# Tuning a minibinder against isopentenyl phosphate kinase

Target, isopentenyl phosphate kinase from Candidatus Nanohaloarchaea: MEYVLKIGGSVLTDKNKEKTLSEDFDSILENLKGHENGVLVHGAGSYGHPQAEKHGVKEGSYQGVLEVHRSISELNTEILEKLSEIGLKPVPVHTSSIAYRNPETQLHLDKLSGILDEGFTPVLHGDIVPHKDKGFTIISGDEIVAKIEKQYSTGKAGFCSSVEGVLDDEGNVLDEINSMEEFTDKGMKATDVTGGMKGKVKQQIDEGVKARIFGKDGLEDFLEDRNPGTLVNPSPQ

Starting design, a 68-residue minibinder: SEEKAKATVEYIIERLREVIELNNGGPSEYFDDDQLFVLNMALAMLDLSPEYRKFFTDEDKALVRKYQ

In silico complex, binder last:
């Protein structure tokens, strides 16, 4: 396995229009041509927001659960179809089928290795997860990337985002971030303007894994080991 | 069991509180859509059953309304 990569919903979808692909959708995924030996994770974007809010805890409706599930499945299918067009063999993997919390998180990653060894590309997204002492818990795509990188130590974990990296208060891309304290203590105010940047960095720091955060224009550089964007590095030398 | 259902509600509400805190009470502009998707799914699943709903405190309900 050469890499684990999450492509954010803000890159793949138009957040201003419900259940609408980005006009960059095709060109972003084309970068993956010839990069078969990895694990892909995708965000929800405009496929996860408007319907979920409408059907949330409003009336105890199974329709709400079904609408959220249907919406993300539509996006997943669009991604699988495009990846197949460019020559990959994508396989959807539901995290709920390989994960269990007892109470520590156990990802049965041996099943991913089997899929990869057969020349398939696993594609995952955030999911619910069974738990020993709870009916269920949740796992985000950011945690999925961190857990996979922790287990496999590829040295090539990445997040393709709508911004070029973790930004300081002047809008400059940080070369490296080592701790959550850098959001306040070093005069660096990594302002999160795309949603979830603090959470993304925190997840990697807490897991103790290195990862790169970069914009859509840095995806080719990431795949070609040219080190785009910001390095999250919880154990600097 | 009732202990399991209570623990599930407490877990999801704690995740919701973290989301609100990280985003200064504004979940849409500063939170990853994927994290919002999974949390929305979880809240919908909790709302399906009286067994889960009975463990929502008035404070929990207010927190959910603030999120939505």
């Amino acid at each position: 396995m050469e890499y684990v990569l999450k492509i954010g919903g803000s890159v793949l979808t138009d957040k201003n229009k419900e259940k609408t692909l980005s006009e960059d959708f095709d060109s972003i995924l084309e970068n993956l041509k010839g990069h078969e030996n990895g694990v892909l994770v995708h965000g929800a974007g405009s496929y996860g927001h408007p319907q979920a809010e409408k059907h949330g805890v409003k009336e105890g409706s199974y329709q709400g659960v079904l609408e959220v599930h249907r919406s993300i499945s539509e996006l997943n299918t669009e991604i699988l179809e495009k990846l197949s067009e460019i020559g990959l063999k994508p396989v959807p993997v539901h995290t709920s089928s390989i994960a269990y919390r007892n109470p520590e998180t156990q990802l049965h990653l041996d099943k991913l290795s089997g899929i990869l060894d057969e020349g398939f590309t696993p594609v995952l997204h955030g999911d619910i997860v069974p738990h020993k002492d709870k009916g269920f818990t949740i796992i985000s795509g950011d945690e999925i990337v961190a857990k996979i990188e922790k287990q496999y130590s590829t040295g090539k974990a990445g997040f393709c985002s709508s911004v070029e990296g973790v930004l300081d208060d002047e809008g400059n891309v940080l070369d490296e971030i080592n701790s959550m304290e850098e959001f306040t203590d070093k005069g660096m105010k990594a302002t999160d303007v795309t949603g979830g940047m603090k959470g993304k960095v925190k997840q990697q720091i807490d897991e103790g894994v290195k990862a790169r955060i970069f914009g859509k224009d840095g995806l080719e550089d990431f795949l070609e080991d040219r080190n785009p964007g910001t390095l999250v590095n919880p154990s600097p030398q | 069991s009732e202990e399991k259902a209570k623990a599930t509600v407490e877990y999801i509400i704690e995740r919701l509180r973290e989301v609100i805190e990280l985003n200064n009470g504004g979940p849409s502009e500063y939170f990853d859509d994927d994290q919002l998707f999974v949390l929305n799914m979880a809240l919908a699943m909790l709302d399906l059953s009286p067994e889960y709903r009975k463990f929502f405190t008035d404070e929990d309900k207010a927190l959910v309304r603030k999120y939505q």

The binder's second helix lay across the site. At one end, binder D32 and D34 formed salt bridges with target K6, among glycine-rich loops. Further along, binder F37, M41 and M45 met a largely hydrophobic surface made of target V65, V68, I72 and I128. The first helix ran beside the target segment from D133 to I138, where target F136 touched all three binder helices.

Nothing here was measured: the structures were predicted, and each effect on binding reflects how a model rated the interface.

## Candidate 1: A7D/Y30D/D47M

With A7D/Y30D/D47M, predicted affinity decreased from the start. Binder Y30 had rested against target V193, binder D47 had hydrogen-bonded to the backbone of target E59 and G60, and binder A7 had grazed target D133 and K134. The model could not place the candidate reliably, so its contacts were unknown. An aspartate near target D133 might have been repelled, but the three changes could not be separated.

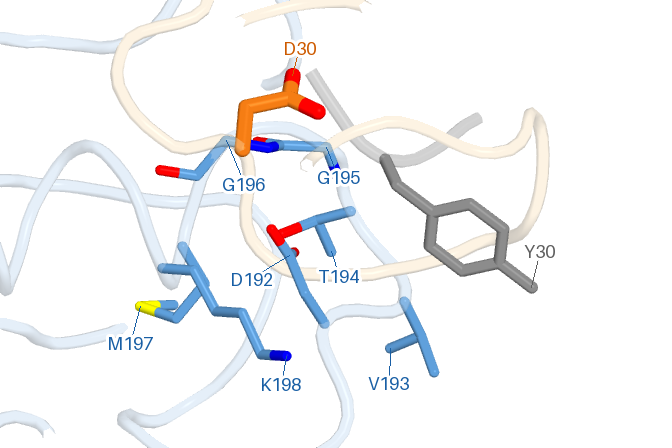
Binder Y30D overlaid on the earlier pose, with the old side chain in gray, the new one in orange and target residues D192 to K198 in blue. Throughout, dashed lines are the polar contacts of just the one model drawn; a bond that most other predictions lack is treated as absent in the text.

## Candidate 2: D33W/D47S

D33W/D47S scored about level with the starting design and was not kept. The tryptophan lay against target H49, whereas binder D33 had touched target G45. Binder S47 gave up the hydrogen bonds to target E59 and G60 and only skimmed that loop. Meanwhile binder D34 exchanged its bond to the backbone of target G141 for bonds to G9, A44 and G45, and binder I12 and Y52 left target F136. Gains and losses may have cancelled.

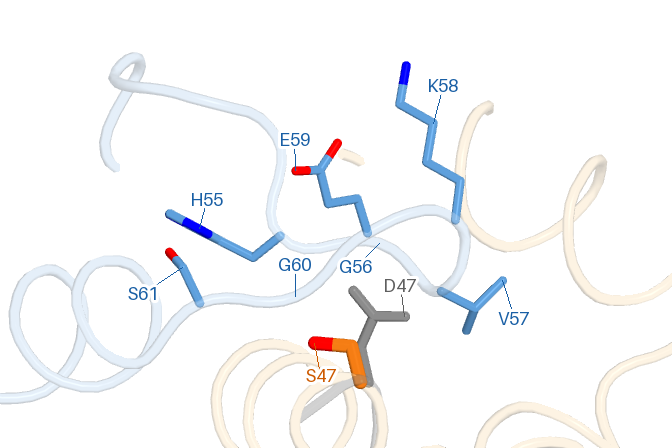
Binder D47S beside target residues H55 to S61.

## Candidate 3: D32K/D34V

The model rated D32K/D34V far less likely to bind, and found no dependable placement for it. Both binder aspartates had paired with target K6, and D32 also with target K200. Binder D34 had additionally hydrogen-bonded to the backbone of target G126 and G141. Lysine brought positive charge toward those target lysines, and a valine side chain cannot form hydrogen bonds, so either change could have undermined this polar anchor.

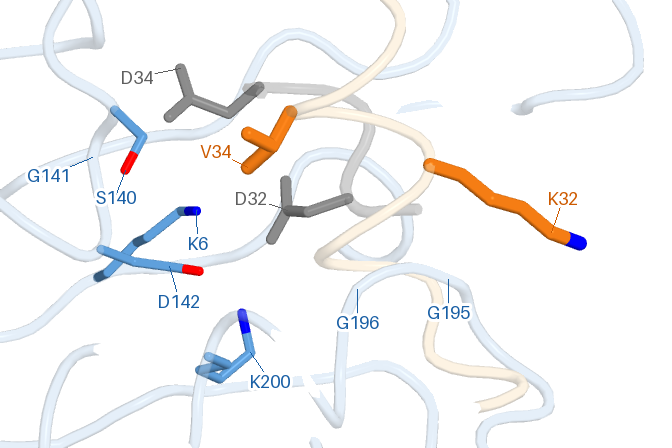
Binder D32K/D34V superimposed on the earlier pose, near target K6, G141, D142 and K200.

## Candidate 4: D34W/V38Y

D34W/V38Y scored below the starting design. Binder V38 had fitted against target G126, D127 and I138, one helical turn from the salt bridge made by binder D34. The candidate's position on the target was uncertain. Two large rings may have crowded a spot close to the target backbone, besides removing the charge that paired with target K6.

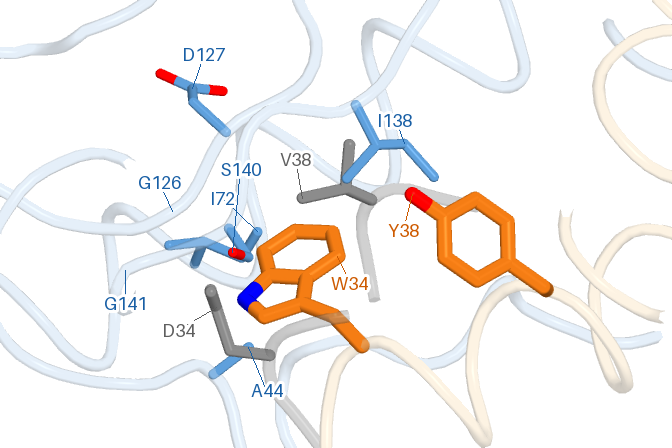
Binder D34W/V38Y among target A44, G126, D127, I138 and G141.

## Candidate 5: Y30E/D47F

Predicted affinity was essentially unchanged by Y30E/D47F, so the start remained the working design. Binder E30 lost the tyrosine's contact with target V193, and its main-chain hydrogen bond moved from target G196 to G195. Binder F47 only brushed target E59 and G60. Elsewhere, binder L22 reached target K198 and G199, while binder I12 and Y52 lost target F136. Neither replaced side chain appeared essential.

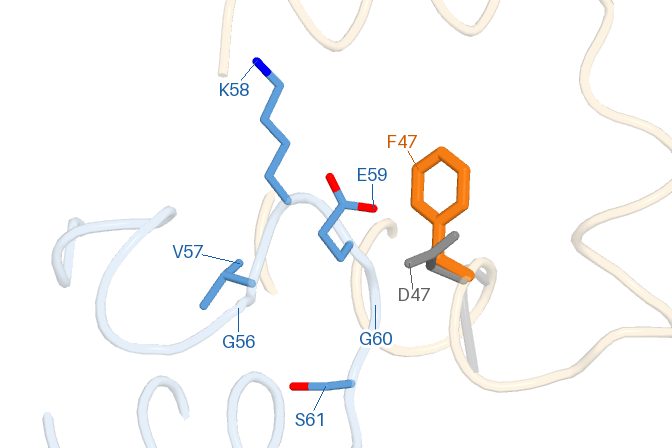
Binder D47F next to target residues G56 to S61.

## Candidate 6: D34S/L48A

D34S/L48A increased predicted affinity and became the working design. Binder S34 kept the hydrogen bond to the backbone of target G141 but lost the salt bridge to target K6. Its neighbour, binder D33, now bonded to the backbone of target G9 and A44, which may have compensated. Binder A48 still touched target Y62, though it no longer reached S61 or V65. Which change helped was unresolved.

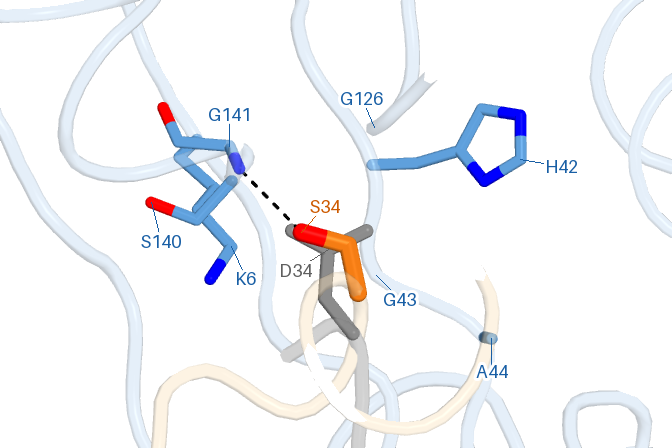
Binder D34S with target K6, G43, A44, G126 and G141.

## Candidate 7: F31L/Y52F

F31L/Y52F scored far below the new working design, and its binding position could not be established. Binder F31 had made only glancing contact with target G195 and G196, and binder Y52, on the third helix, had leaned on target F136. Those contacts did not explain so large a loss from two conservative changes.

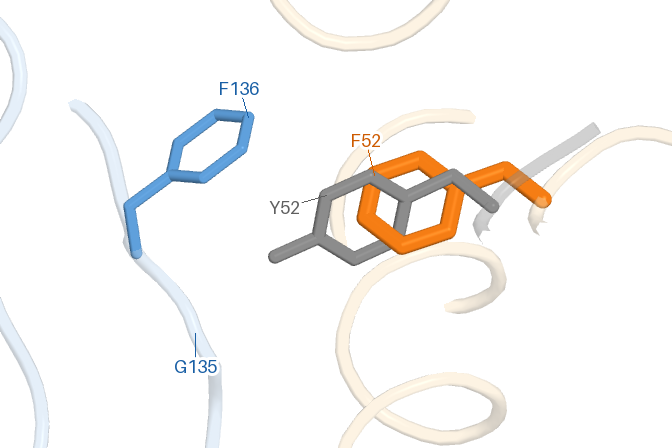
Binder Y52F overlaid on the earlier pose, beside target G135 and F136.

## Candidate 8: D32S/F37I/R53G

Predicted affinity decreased sharply with D32S/F37I/R53G, and no trustworthy complex emerged. Binder F37 had sat among target A44, G48, V68, I72, H125 and G126, a space that a shorter, branched isoleucine might fill poorly. Serine also removed the charge with which binder D32 had paired with target K6. Binder R53 had scarcely reached target G60, but glycine could have loosened the third helix. Any of these might have contributed.

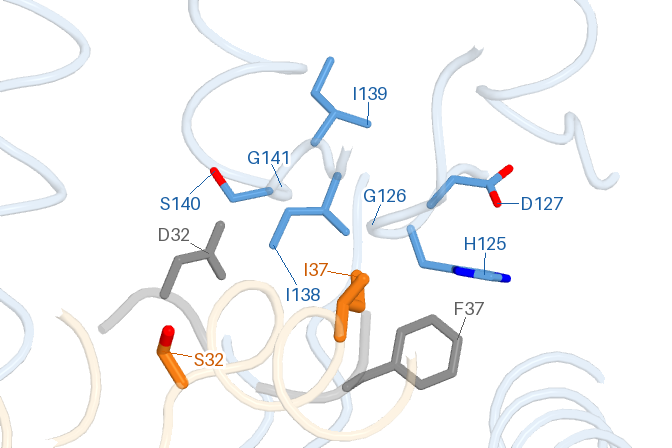
Binder F37I and D32S placed on the earlier pose, with target H125 to D127 and I138 to G141.

## Candidate 9: S34D/M45F

S34D/M45F was more likely to bind, by the model, and was carried forward. The restored binder D34 regained its salt bridge with target K6 and bonded to the backbone of target G9, A44 and G45, taking over G9 and A44 from binder D33. Glycine-rich loops often present backbone NH groups that suit a carboxylate. Binder F45 kept the methionine's contacts with target V65, I128 and F136 and added Y62. The gain could have come from the acid, the broader ring or both.

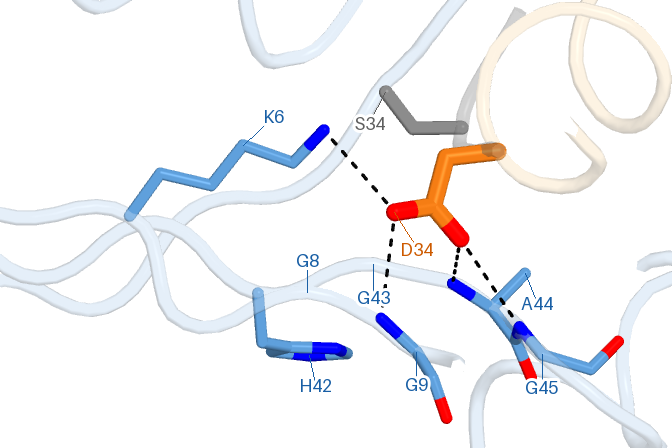
Binder S34D among target K6, G9, G43, A44 and G45.

## Candidate 10: N40I/A42S

N40I/A42S lowered predicted affinity. Binder I40 still touched target H49 but could not reproduce the asparagine's hydrogen bond to the backbone of target G48. Binder S42 stayed against target F136, where a hydroxyl may have suited the ring less well than alanine's methyl. The binder also shifted, separating its Y11 from target I138 and breaking a salt bridge between its D32 and target K200.

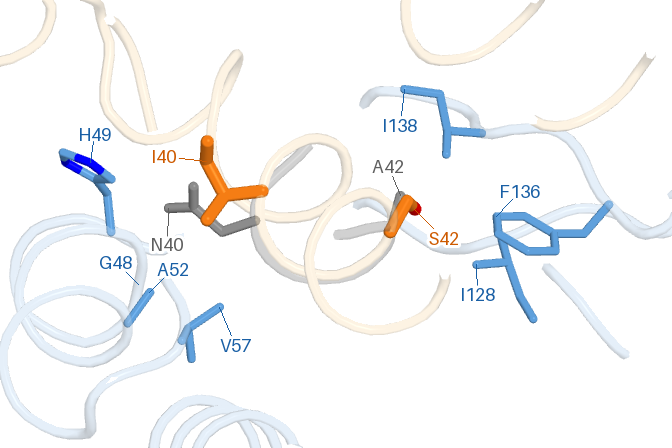
Binder N40I/A42S with target G48, H49, I128 and F136.

## Candidate 11: T8Y/F37Y

The T8Y/F37Y pair scored below the working design. Binder Y8 remained on target F136 but lacked the threonine's bond to the backbone of target G135. Binder Y37 found a hydrogen bond to the backbone of target I128 while leaving A44 and G48. The binder moved, and its K4 lost target D133 and K134. The new bond apparently did not repay the disturbed fit.

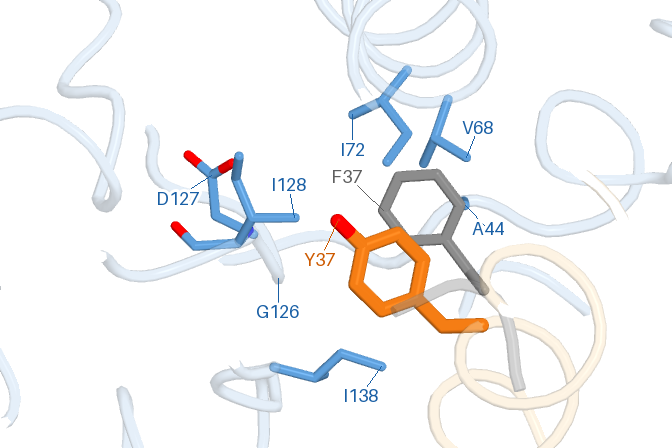
Binder F37Y among target A44, V68, I72, G126 and I128.

## Candidate 12: F37S/A42S

By the model, F37S/A42S was much less likely to bind, and its placement was unreliable. Serine could hardly replace the ring of binder F37 against target A44, G48, V68, I72 and G126. A42S had also appeared in the milder loss of candidate 10, which pointed toward the missing ring as the larger cost, without proving it.

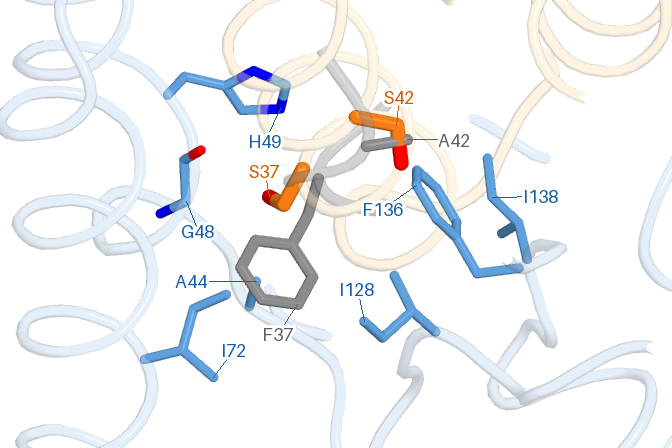
Binder F37S/A42S with target A44, G48, I72 and F136.

## Candidate 13: K4L/Y11Q

Predicted affinity decreased with K4L/Y11Q. Binder L4 stayed against target D133 and K134 but lost the lysine's bond to the backbone of target K132. Binder Q11 hydrogen-bonded to target H131 and the backbone of K134 and F136, while giving up the tyrosine's packing against target T137 and I138. The binder settled differently, and its I12 left target F136. The added polar contacts seemed insufficient to offset these losses.

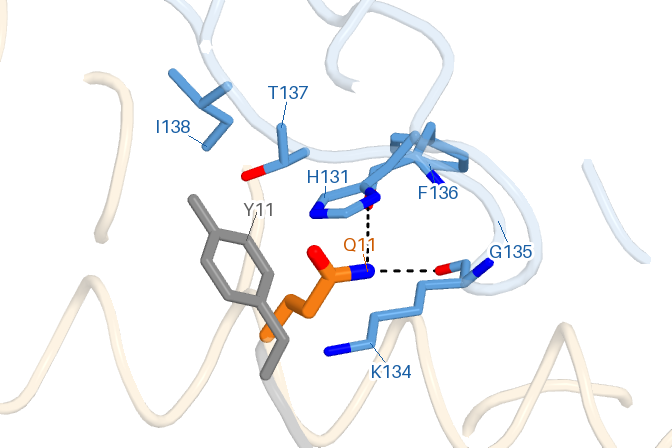
Binder Y11Q beside target H131 and K134 to I138.

## Candidate 14: K4Q/D34T

K4Q/D34T scored far below the working design, which was still candidate 9. In a displaced pose, binder T34 touched target S140, with neither the salt bridge to target K6 nor the bonds to G9, A44 and G45. Binder Q4 lost the bond to target K132. Serine had been tolerated at binder position 34, so lost charge alone was an incomplete explanation; threonine's branching or the K4Q change may also have mattered.

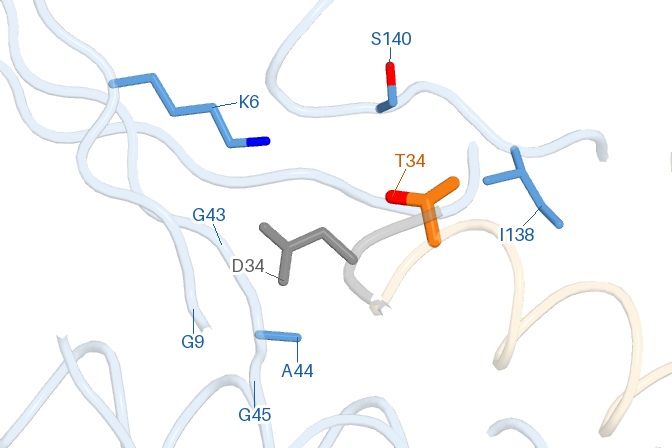
Binder D34T with target K6, G9, A44, G45 and S140.

## Candidate 15: K4R/R15Q/F45Y

With K4R/R15Q/F45Y, predicted affinity increased, and all three changes were kept. Binder R4 bonded to the backbone of target H131 and K134 as well as K132, consistent with arginine's broad array of hydrogen-bond donors. Binder Q15 settled against target I138, which the earlier arginine had only grazed. Binder Y45 lost target Y62 but retained V65, I128 and F136, and added a hydrogen bond to target H69. No single change could be credited.

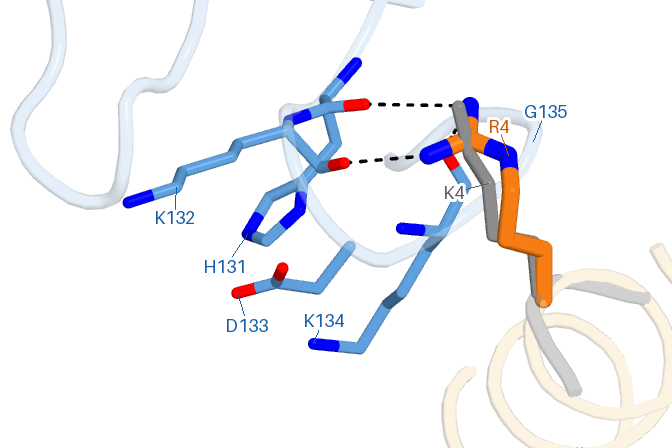
Binder K4R beside the target loop from H131 to G135.

## The final design

Candidate 15 was the best overall, scoring far above the start with a confidently predicted interface. Its net changes were K4R/R15Q/M45Y/L48A.

Final sequence: SEERAKATVEYIIEQLREVIELNNGGPSEYFDDDQLFVLNMALAYLDASPEYRKFFTDEDKALVRKYQ

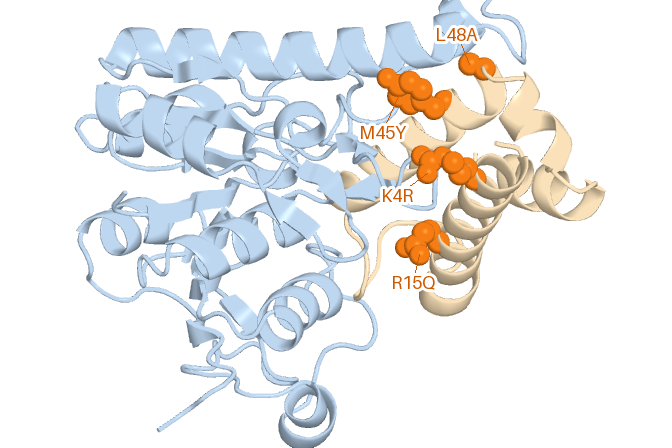
The whole final complex, with the target in pale blue, the binder in pale orange and the side chains of K4R/R15Q/M45Y/L48A as orange spheres.

## What this target wants from a binder

The predictions favored an aspartate early in the second helix, reaching the backbone of target G9 and A44. Binder D34 did this while pairing with target K6, and binder D33 stood in when position 34 was serine. Along the hydrophobic surface, they favored phenylalanine at binder position 37 and an aromatic ring at 45, where tyrosine also reached target H69. Against target H131 to I138, the best design placed a long hydrogen-bond donor at binder position 4, threonine at 8, tyrosine at 11, glutamine at 15 and alanine at 42. Binder positions 30 and 47 tolerated some substitutions, and alanine sufficed at 48.

On the binder, the predictions argued against bulky or branched residues at 34, lysine at 32, replacing F37, serine at 42 and the F31L/Y52F pair. Every change was made alongside others, so each of these preferences remained an inference.